Interviewer: The target is the cyanophage baseplate Pam3 plug gp18 domain-containing protein.
Target sequence: MQAINLNPVPNQSIAFNVDGAYWQVHLFQSLAFVCADVTRNGVALVTGVRCFVGQPLIPYSYLSEPNFGNFVFDNEVDWRNFGTSCNLFYLEKKETEQFELLRLNGGASTV
Starting binder, a nanobody numbered sequentially from its first residue: QVQLVESGGGLVQPGRSLRLSCAASGYTFDDLVIAWYRQAPGKQRELVASIFSDGSPYYADSVKGRFTISRDNGKNTVYLQMNSLKPEDTAVYYCNVFAYSYWGQGTQVTVSS

A model of the two together, with the target as the first chain:
């Protein structure tokens, strides 16, 4: 998995290349939640999704597409802690599948 | 449900080593992404290292080159070998599933002369 560099600010847009794709991520505070917009190679995948620890940013239905991964926060989501205790990771397809098995088996109907 | 129990903490002098253990029970350990987190007094809990089911590791920059994460699937155990310990490594260390929200009691590591 690969850490994505974030700044401890309530609104940021970042662009980077990972896994052979050009990604754009917009993270912004909306009331009590950090929300995300995610674009891959110019195609918007999600808009305004709420960010929670351990919840992949891109819904499962998008993981059935080509060999791309997903994004996961490693800790409680708080923009003040970005780059220190709260980090965004890109998980490759294989890593995302391992991570998602836990969600399906341990909390399929709850989280 | 998986249960994870940390052990191996203690008081050590700077430059010394400790080995932490994370014992798992109740769940298929081999499929889990296991991580070590730490929380220093007055700070937020932070990721230290993680290990995927294939043994692929990740390390935070603050510990890279000093700490080694490993897993023994035959014993359902993950280890954190901590070398060249510094006072800033003083924290409660937690073993958990990567990015999971529920925490055990942890094991205290204190690095002091």
């Amino acid at each position: 998995m690969q850490a994505i560099n974030l700044n401890p600010v309530p609104n940021q847009s970042i662009a980077f290349n990972v896994d052979g794709a050009y990604w754009q991520v917009h993270l912004f505070q909306s009331l009590a939640f950090v929300c995300a917009d995610v674009t891959r190679n110019g195609v918007a995948l999600v808009t305004g999704v709420r960010c929670f620890v351990g919840q992949p940013l891109i819904p499962y239905s998008y993981l059935s597409e080509p060999n791309f991964g997903n994004f996961v926060f490693d800790n409680e989501v708080d923009w003040r802690n970005f780059g220190t205790s709260c980090n965004l990771f890109y998980l490759e397809k294989k890593e995302t599948e391992q991570f998602e098995l836990l969600r399906l088996n341990g909390g399929a109907s709850t989280v | 449900q998986v249960q994870l129990v940390e052990s191996g903490g203690g008081l050590v002098q700077p430059g010394r080593s400790l080995r932490l253990s994370c014992a798992a029970s109740g769940y298929t350990f081999d499929d889990l992404v296991i991580a070590w987190y730490r929380q220093a007094p007055g700070k937020q809990r932070e990721l230290v290292a993680s290990i995927f089911s294939d043994g692929s590791p990740y390390y935070a920059d603050s510990v890279k080159g000093r700490f080694t994460i490993s897993r023994d699937n035959g014993k359902n155990t993950v280890y954190l070998q901590m070398n060249s310990l510094k006072p800033e490594d003083t924290a409660v260390y937690y073993c958990n599933v990567f990015a999971y929200s529920y925490w055990g009691q942890g094991t205290q590591v204190t690095v002091s002369s």
Nothing here was tested at the bench: the structures and every effect on binding are a model's predictions. Would V33F/F52T/D54L strengthen how the binder grips the target?

Designer: Yes, it is predicted to strengthen binding, by a plain margin over the parent sequence, which here is the starting one. In CDR1, Val33 touches only the target's Gln98, whereas Phe33 reaches Met1, Leu91, Glu95, Gln98 and Phe99. In CDR2, Phe52 gives way to Thr52, which keeps Met1 and Glu95 but gives up Leu91 and Gln98. Next to it, Asp54 loses a salt bridge with the target's Lys94, and Leu54 lies against Lys94 and Gln98 instead. The whole binder also shifts, so the framework hydrogen bonds rearrange. The broad aromatic ring at 33 probably helps, but the three substitutions arrive together and none can be credited alone. All three join the parent sequence.

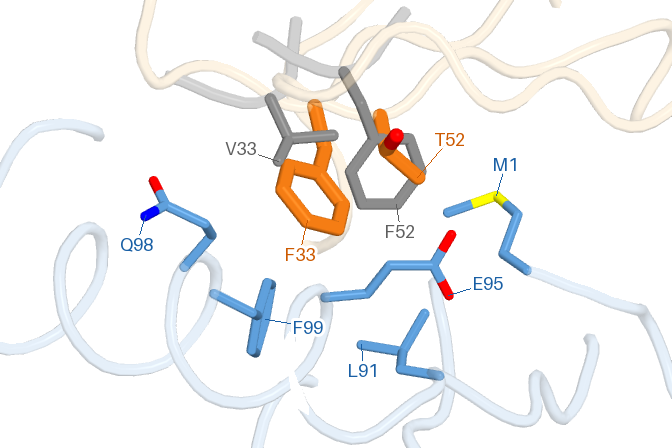
V33F and F52T, with the old side chains in gray, the new ones in orange and the target's Met1, Leu91, Glu95, Gln98 and Phe99 in blue. Dashes in these pictures mark polar contacts in a single prediction; a bond that most other predictions lack is treated as absent in the text.

Interviewer: What does A99R/S101L do to binding?

Designer: It is predicted to weaken binding severely. Both residues are in CDR3. Ala99 shares a backbone-to-backbone hydrogen bond with the target's Asp74; Arg99 loses it and has only loose contact with Val53, Gly54, Phe99 and Arg103. Ser101 has no lasting contact, and Leu101 merely comes near Glu76. The binder's placement shifts as well. One likely factor is charge, since Arg99 ends up near the target's own Arg103, though the pair of changes cannot be separated. The parent sequence stays as it was.

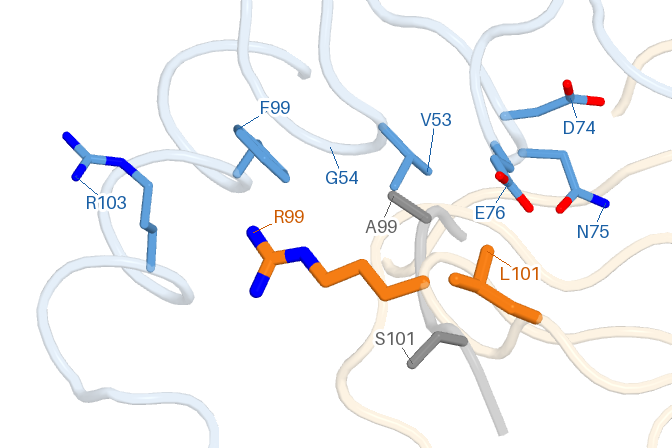
A99R and S101L, drawn with the target's Val53, Gly54, Asp74, Asn75, Glu76, Phe99 and Arg103.

Interviewer: Does the F33V/Y100F/S101N variant represent an improvement in binding to the target?

Designer: No, a regression, and a large one by prediction. In CDR1, Phe33 spans five target residues, and Val33 keeps only Met1. In CDR3, Tyr100 rests on the target's Thr110 while Phe100 moves to Leu102, and Asn101 finds no more than a passing contact with Val53. The binder shifts again, and the framework's Tyr37 loses its hydrogen bond to Asp74. The small side chain at 33 probably leaves much of that surface uncovered, but three changes are mixed here. None is carried forward.

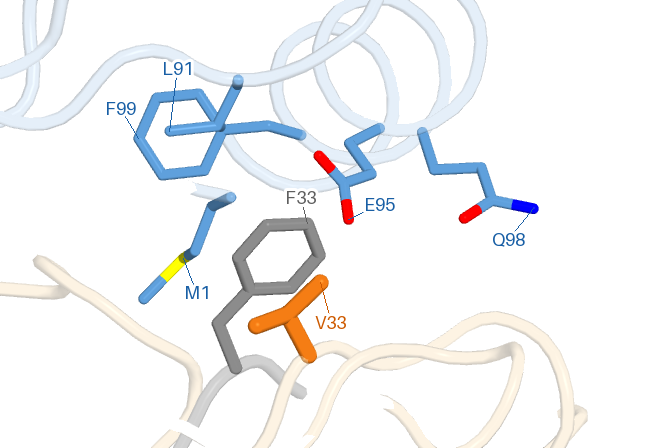
F33V, drawn with the target's Met1, Leu91, Glu95, Gln98 and Phe99.

Interviewer: Indicate whether F33L/Y100W raises, lowers, or preserves binding to the target.

Designer: The prediction is that it lowers it, by a plain margin. Leu33 holds on to Met1 and Leu91 but lets go of Glu95, Gln98 and Phe99. In CDR3, Trp100 sits against Ala108 and Ser109 rather than Thr110. Nearby, the unchanged Phe98 loses its contacts with the target's Met1, Val72 and Phe99. Leucine is nonpolar but lacks the flat ring of phenylalanine, which may explain its shorter reach; how much Trp100 adds to the loss is unknown. The parent sequence keeps Phe33 and Tyr100.

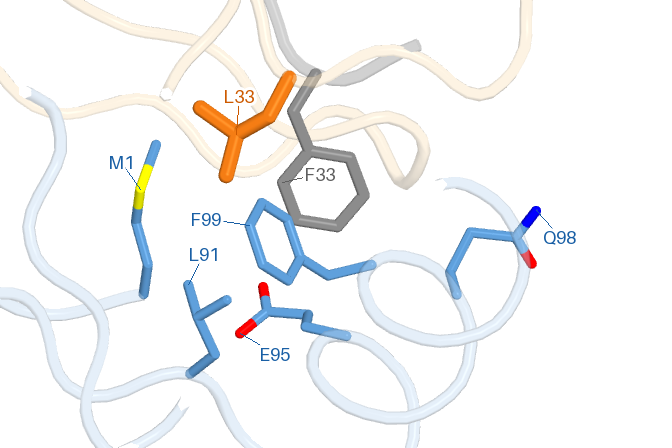
F33L, drawn with the target's Met1, Leu91, Glu95, Gln98 and Phe99.

Interviewer: True or false: S50D/S53R would cost the binder some of its binding to the target.

Designer: True, binding is predicted to be lost, and heavily. Both serines belong to CDR2 and make only light contact, Ser50 with the target's Met1 and Phe89, Ser53 with Gln98. With Asp50 and Arg53 in place, the model cannot settle on a reliable arrangement, so there are no new contacts to interpret. A negative charge beside nonpolar Met1 and Phe89 is a plausible problem, but the two changes are not separated. Both serines stay.

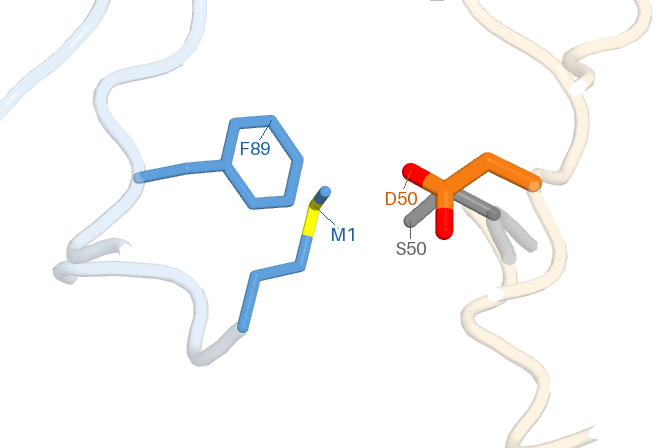
S50D, drawn with the target's Met1 and Phe89.

Interviewer: Would S53K strengthen how the binder grips the target?

Designer: No, it is predicted to weaken the grip, and by a lot. Oddly, the local contact grows: Ser53 only grazes the target's Gln98, while Lys53 lies firmly against it. The contacts therefore don't explain the loss. Perhaps a long, charged side chain is a poor replacement for a small, neutral one here. Ser53 remains in the parent sequence.

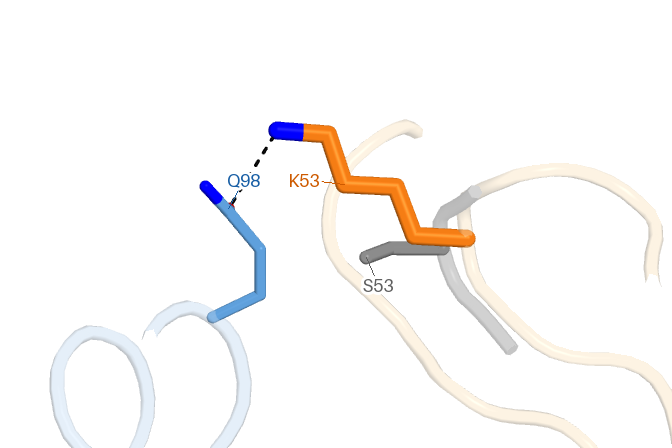
S53K, drawn with the target's Gln98.

Interviewer: What does A99G do to binding?

Designer: It is predicted to strengthen binding, by a plain margin. Gly99, in CDR3, makes the same backbone-to-backbone hydrogen bond with the target's Asp74 that Ala99 makes. No listed contact changes, so the contacts give no direct reason. Since the substitution removes only a methyl group, a slightly easier fit is a reasonable guess. The parent sequence now carries Gly99.

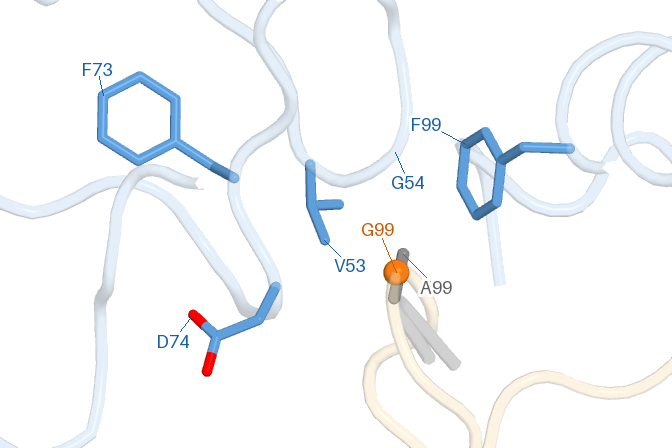
A99G, drawn with the target's Val53, Gly54, Phe73, Asp74 and Phe99.

Interviewer: Does the D31L variant represent an improvement in binding to the target?

Designer: Yes, a plain improvement by prediction. In CDR1, Asp31 lies against the target's Leu102 alone. Leu31 covers Leu101, Leu102 and Asn105. Over in CDR3, the side chain of the unchanged Ser101 gains hydrogen bonds to Asn75 and to the backbone of Glu76. A nonpolar side chain should suit the two target leucines better than a charged one. Leu31 is carried forward.

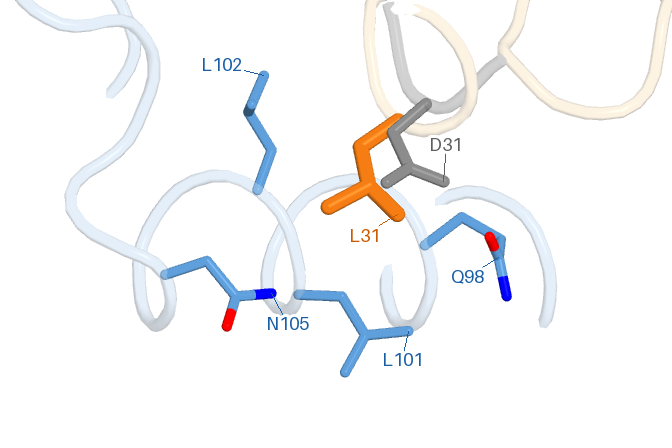
D31L, drawn with the target's Gln98, Leu101, Leu102 and Asn105.

Interviewer: Indicate whether Y27N/Y100D/Y102L raises, lowers, or preserves binding to the target.

Designer: It is predicted to preserve it. In CDR1, Tyr27 rests on the target's Ala108, and Asn27 has no lasting contact. In CDR3, Tyr100 brushes several target residues, while Asp100 forms a hydrogen bond with Ser109. The binder's Tyr102 touches nothing steadily, and its replacement, Leu102, just grazes Ala108. Ser101 loses both of its hydrogen bonds. The new polar contact may offset some of these losses, though the combination hides each share. With no gain, the three tyrosines stay.

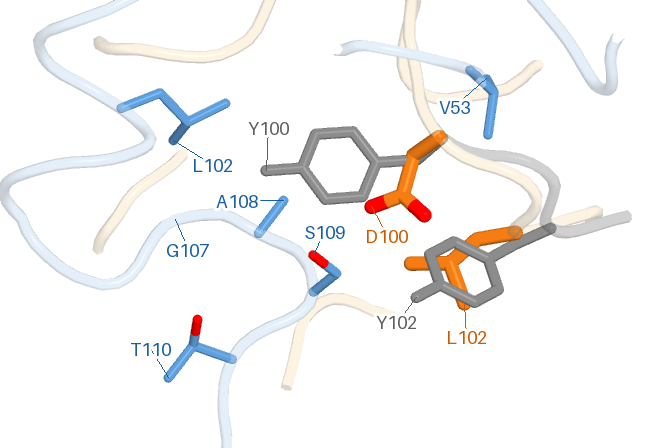
Y100D and Y102L, drawn with the target's Val53, Leu102, Gly107, Ala108, Ser109 and Thr110.

Interviewer: True or false: N96K/F98G/S101N would cost the binder some of its binding to the target.

Designer: True, a large loss is predicted. All three residues are in CDR3. Lys96 does gain contacts, with hydrogen bonds to Asn75 and to the backbone of Asp74. But Phe98 lies against the target's Met1, Val72, Asp74 and Phe89, and Gly98 is left with faint contact to Asp74 and Phe99. Asn101 also lacks the two hydrogen bonds of Ser101. Losing the nonpolar ring at 98 is a likely contributor, though not one isolated here. The parent sequence is unchanged.

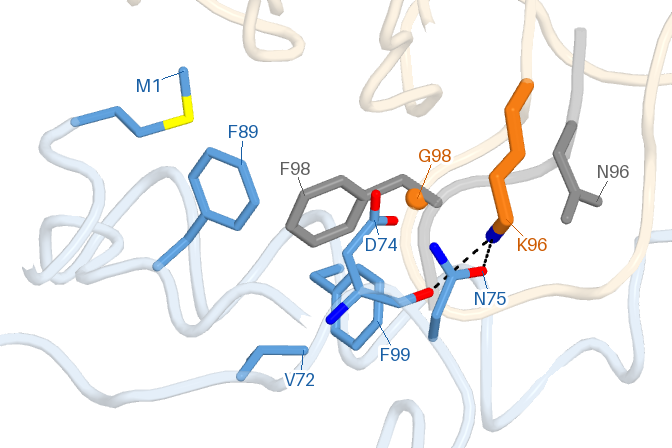
N96K and F98G, drawn with the target's Met1, Val72, Asp74, Asn75, Phe89 and Phe99.

Interviewer: Would T28D strengthen how the binder grips the target?

Designer: No, binding is predicted to stay roughly where it was. Neither Thr28 nor Asp28, in CDR1, has a steady contact with the target. Small exchanges occur elsewhere: Tyr27 gains a hydrogen bond to the backbone of the target's Leu102, and Tyr37 gains one to Asn75, while Leu32, Glu46 and Phe98 each lose a contact. These gains and losses may roughly cancel. Thr28 stays.

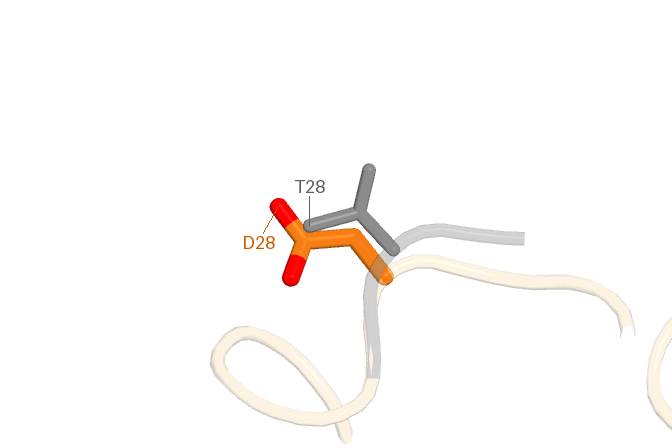
T28D, with no target residue close enough to be drawn.

Interviewer: What does I34L/Y102R do to binding?

Designer: It is predicted to strengthen binding, by a plain margin. Position 34, in CDR1, has no steady contact with either side chain. In CDR3, Tyr102 has none either, but Arg102 lies against the target's Val111. Val2 also reaches Val111, Thr28 meets Leu102, and Tyr37 gains a hydrogen bond to Asn75; Leu32 and Phe98 each give up a contact. Arginine's length may help it reach Val111, but the share owed to I34L is unknown. Both substitutions enter the parent sequence.

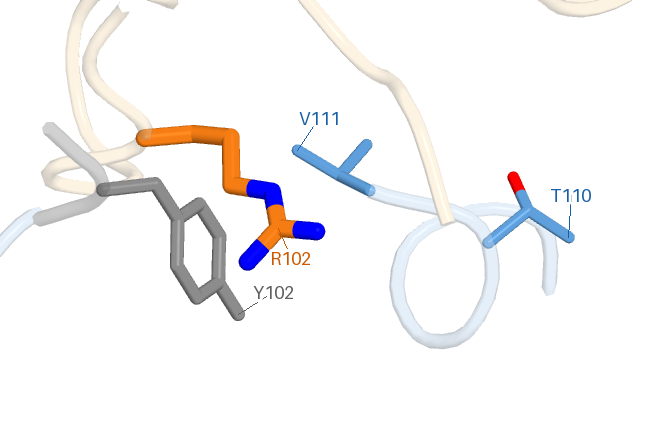
Y102R, drawn with the target's Thr110 and Val111.

Interviewer: Does the T28V/L54V variant represent an improvement in binding to the target?

Designer: No, a large regression is predicted. Thr28 touches the target's Leu102, and Val28 does not. In CDR2, Val54 still rests on Gln98, as Leu54 does. Farther off, Val2 loses its backbone hydrogen bond with Thr110 and its contact with Val111, and Phe33 loses Met1. Valine's smaller size at 54 may matter, but the contacts don't fully account for so large a drop, nor say which change drives it. The parent sequence keeps Thr28 and Leu54.

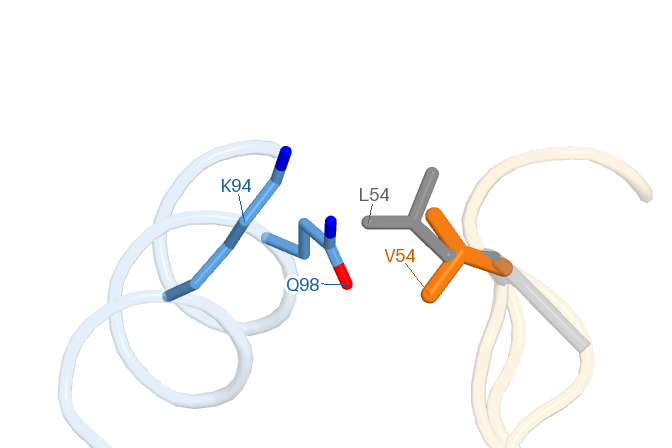
L54V, drawn with the target's Lys94 and Gln98.

Interviewer: Indicate whether F98W raises, lowers, or preserves binding to the target.

Designer: It is predicted to lower it, by a plain margin. Trp98 keeps every contact Phe98 has, with Met1, Asp74, Phe89 and Phe99, and adds Leu91. Yet Val2 loses its hold on Thr110 and Val111, and Thr28 loses Leu102. The larger ring system may be too bulky for the rest of the interface to stay in place. Phe98 remains.

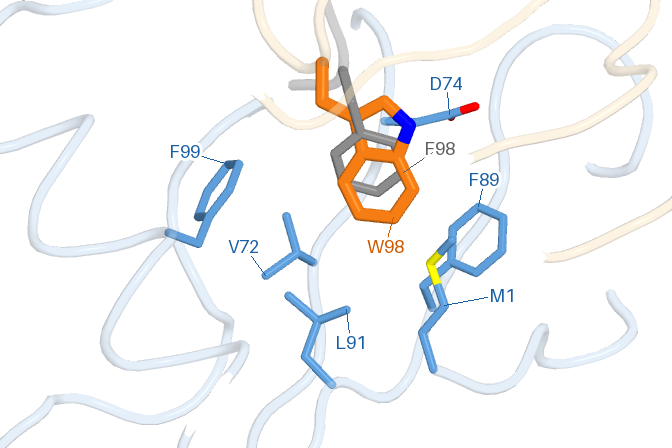
F98W, drawn with the target's Met1, Val72, Asp74, Phe89, Leu91 and Phe99.

Interviewer: True or false: F98Y would cost the binder some of its binding to the target.

Designer: True, and the predicted loss is large. The model finds no dependable placement for the Tyr98 variant, so its contacts cannot be compared with those of Phe98. The only difference is an added hydroxyl, and a polar group may sit badly among Met1, Phe89 and Phe99. The parent sequence keeps Phe98.

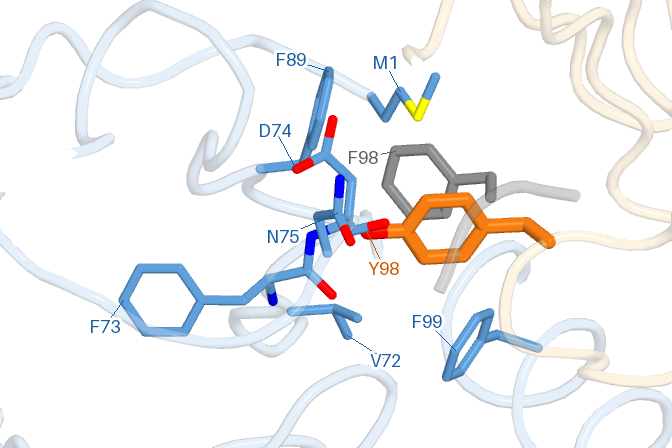
F98Y, drawn with the target's Met1, Val72, Phe73, Asp74, Asn75, Phe89 and Phe99.

Interviewer: Would T52I strengthen how the binder grips the target?

Designer: No, it is predicted to weaken the grip considerably. Thr52, in CDR2, rests on the target's Met1; Ile52 leaves it and lies against Glu95. Val2 again loses Thr110 and Val111, and Thr28 loses Leu102. A nonpolar side chain against a charged glutamate is a poor match, which may be part of the reason. Thr52 stays.

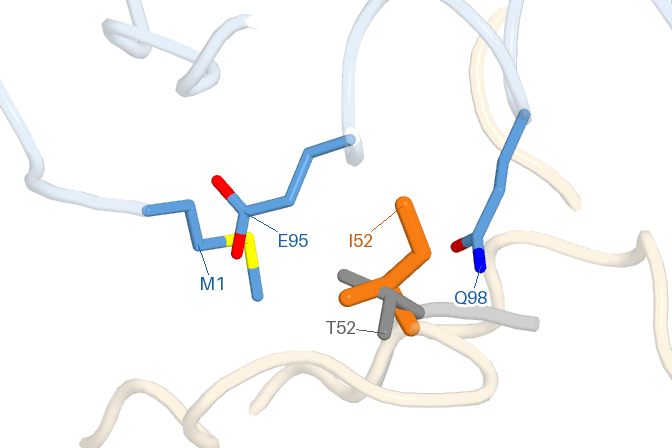
T52I, drawn with the target's Met1, Glu95 and Gln98.

Interviewer: Which sequence is the best overall, then?

Designer: The parent sequence as it stood before T28V/L54V. It combines V33F/F52T/D54L, A99G, D31L and I34L/Y102R, and is predicted to bind far better than the starting design.
Best sequence: QVQLVESGGGLVQPGRSLRLSCAASGYTFDLLFLAWYRQAPGKQRELVASITSLGSPYYADSVKGRFTISRDNGKNTVYLQMNSLKPEDTAVYYCNVFGYSRWGQGTQVTVSS

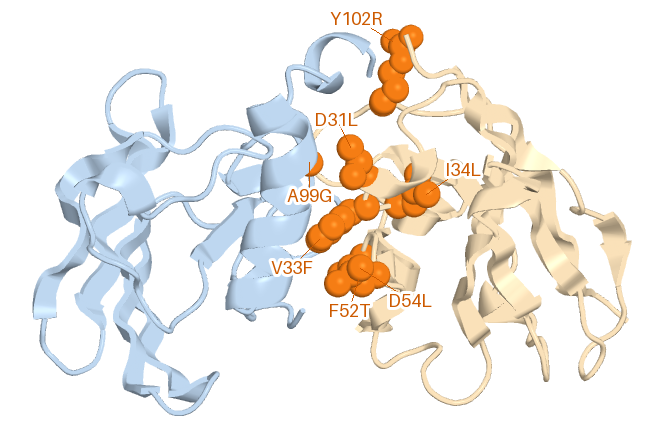
The whole complex, with the target in pale blue, the binder in pale orange and the side chains that differ from the start as orange spheres.

Interviewer: What does this target want from a binder?

Designer: The predictions favor a nonpolar core with hydrogen bonds around it. Phe33 and Phe98 carry that core, over Met1, Leu91, Phe89 and Phe99 of the target. At 98, tryptophan, tyrosine and glycine all fare worse, glycine only in a mixed candidate. At 33, valine and leucine also trail, though always alongside other changes.

Position 31 favors a nonpolar side chain facing Leu101 and Leu102. Position 99 favors glycine, with its backbone bonded to Asp74; arginine there came with a heavy loss in a combination. Ser101 can add hydrogen bonds to Asn75 and Glu76, and Arg102 can reach Val111, though its benefit is not separated from that of I34L.

In CDR2, Thr52 is favored over isoleucine, and Leu54 looks worth keeping, with less certainty. Ser53 is best left small: lysine alone is costly, and arginine fails in company with Asp50. The framework helps too, with Tyr37, Gln44, Arg45 and Leu47 all hydrogen-bonding to the target.

What to avoid, then, is added charge at 50 or 53, and any change to the ring at 98. A new contact is no guarantee either: Lys53 and Trp98 each gain one, and both are predicted to bind less well.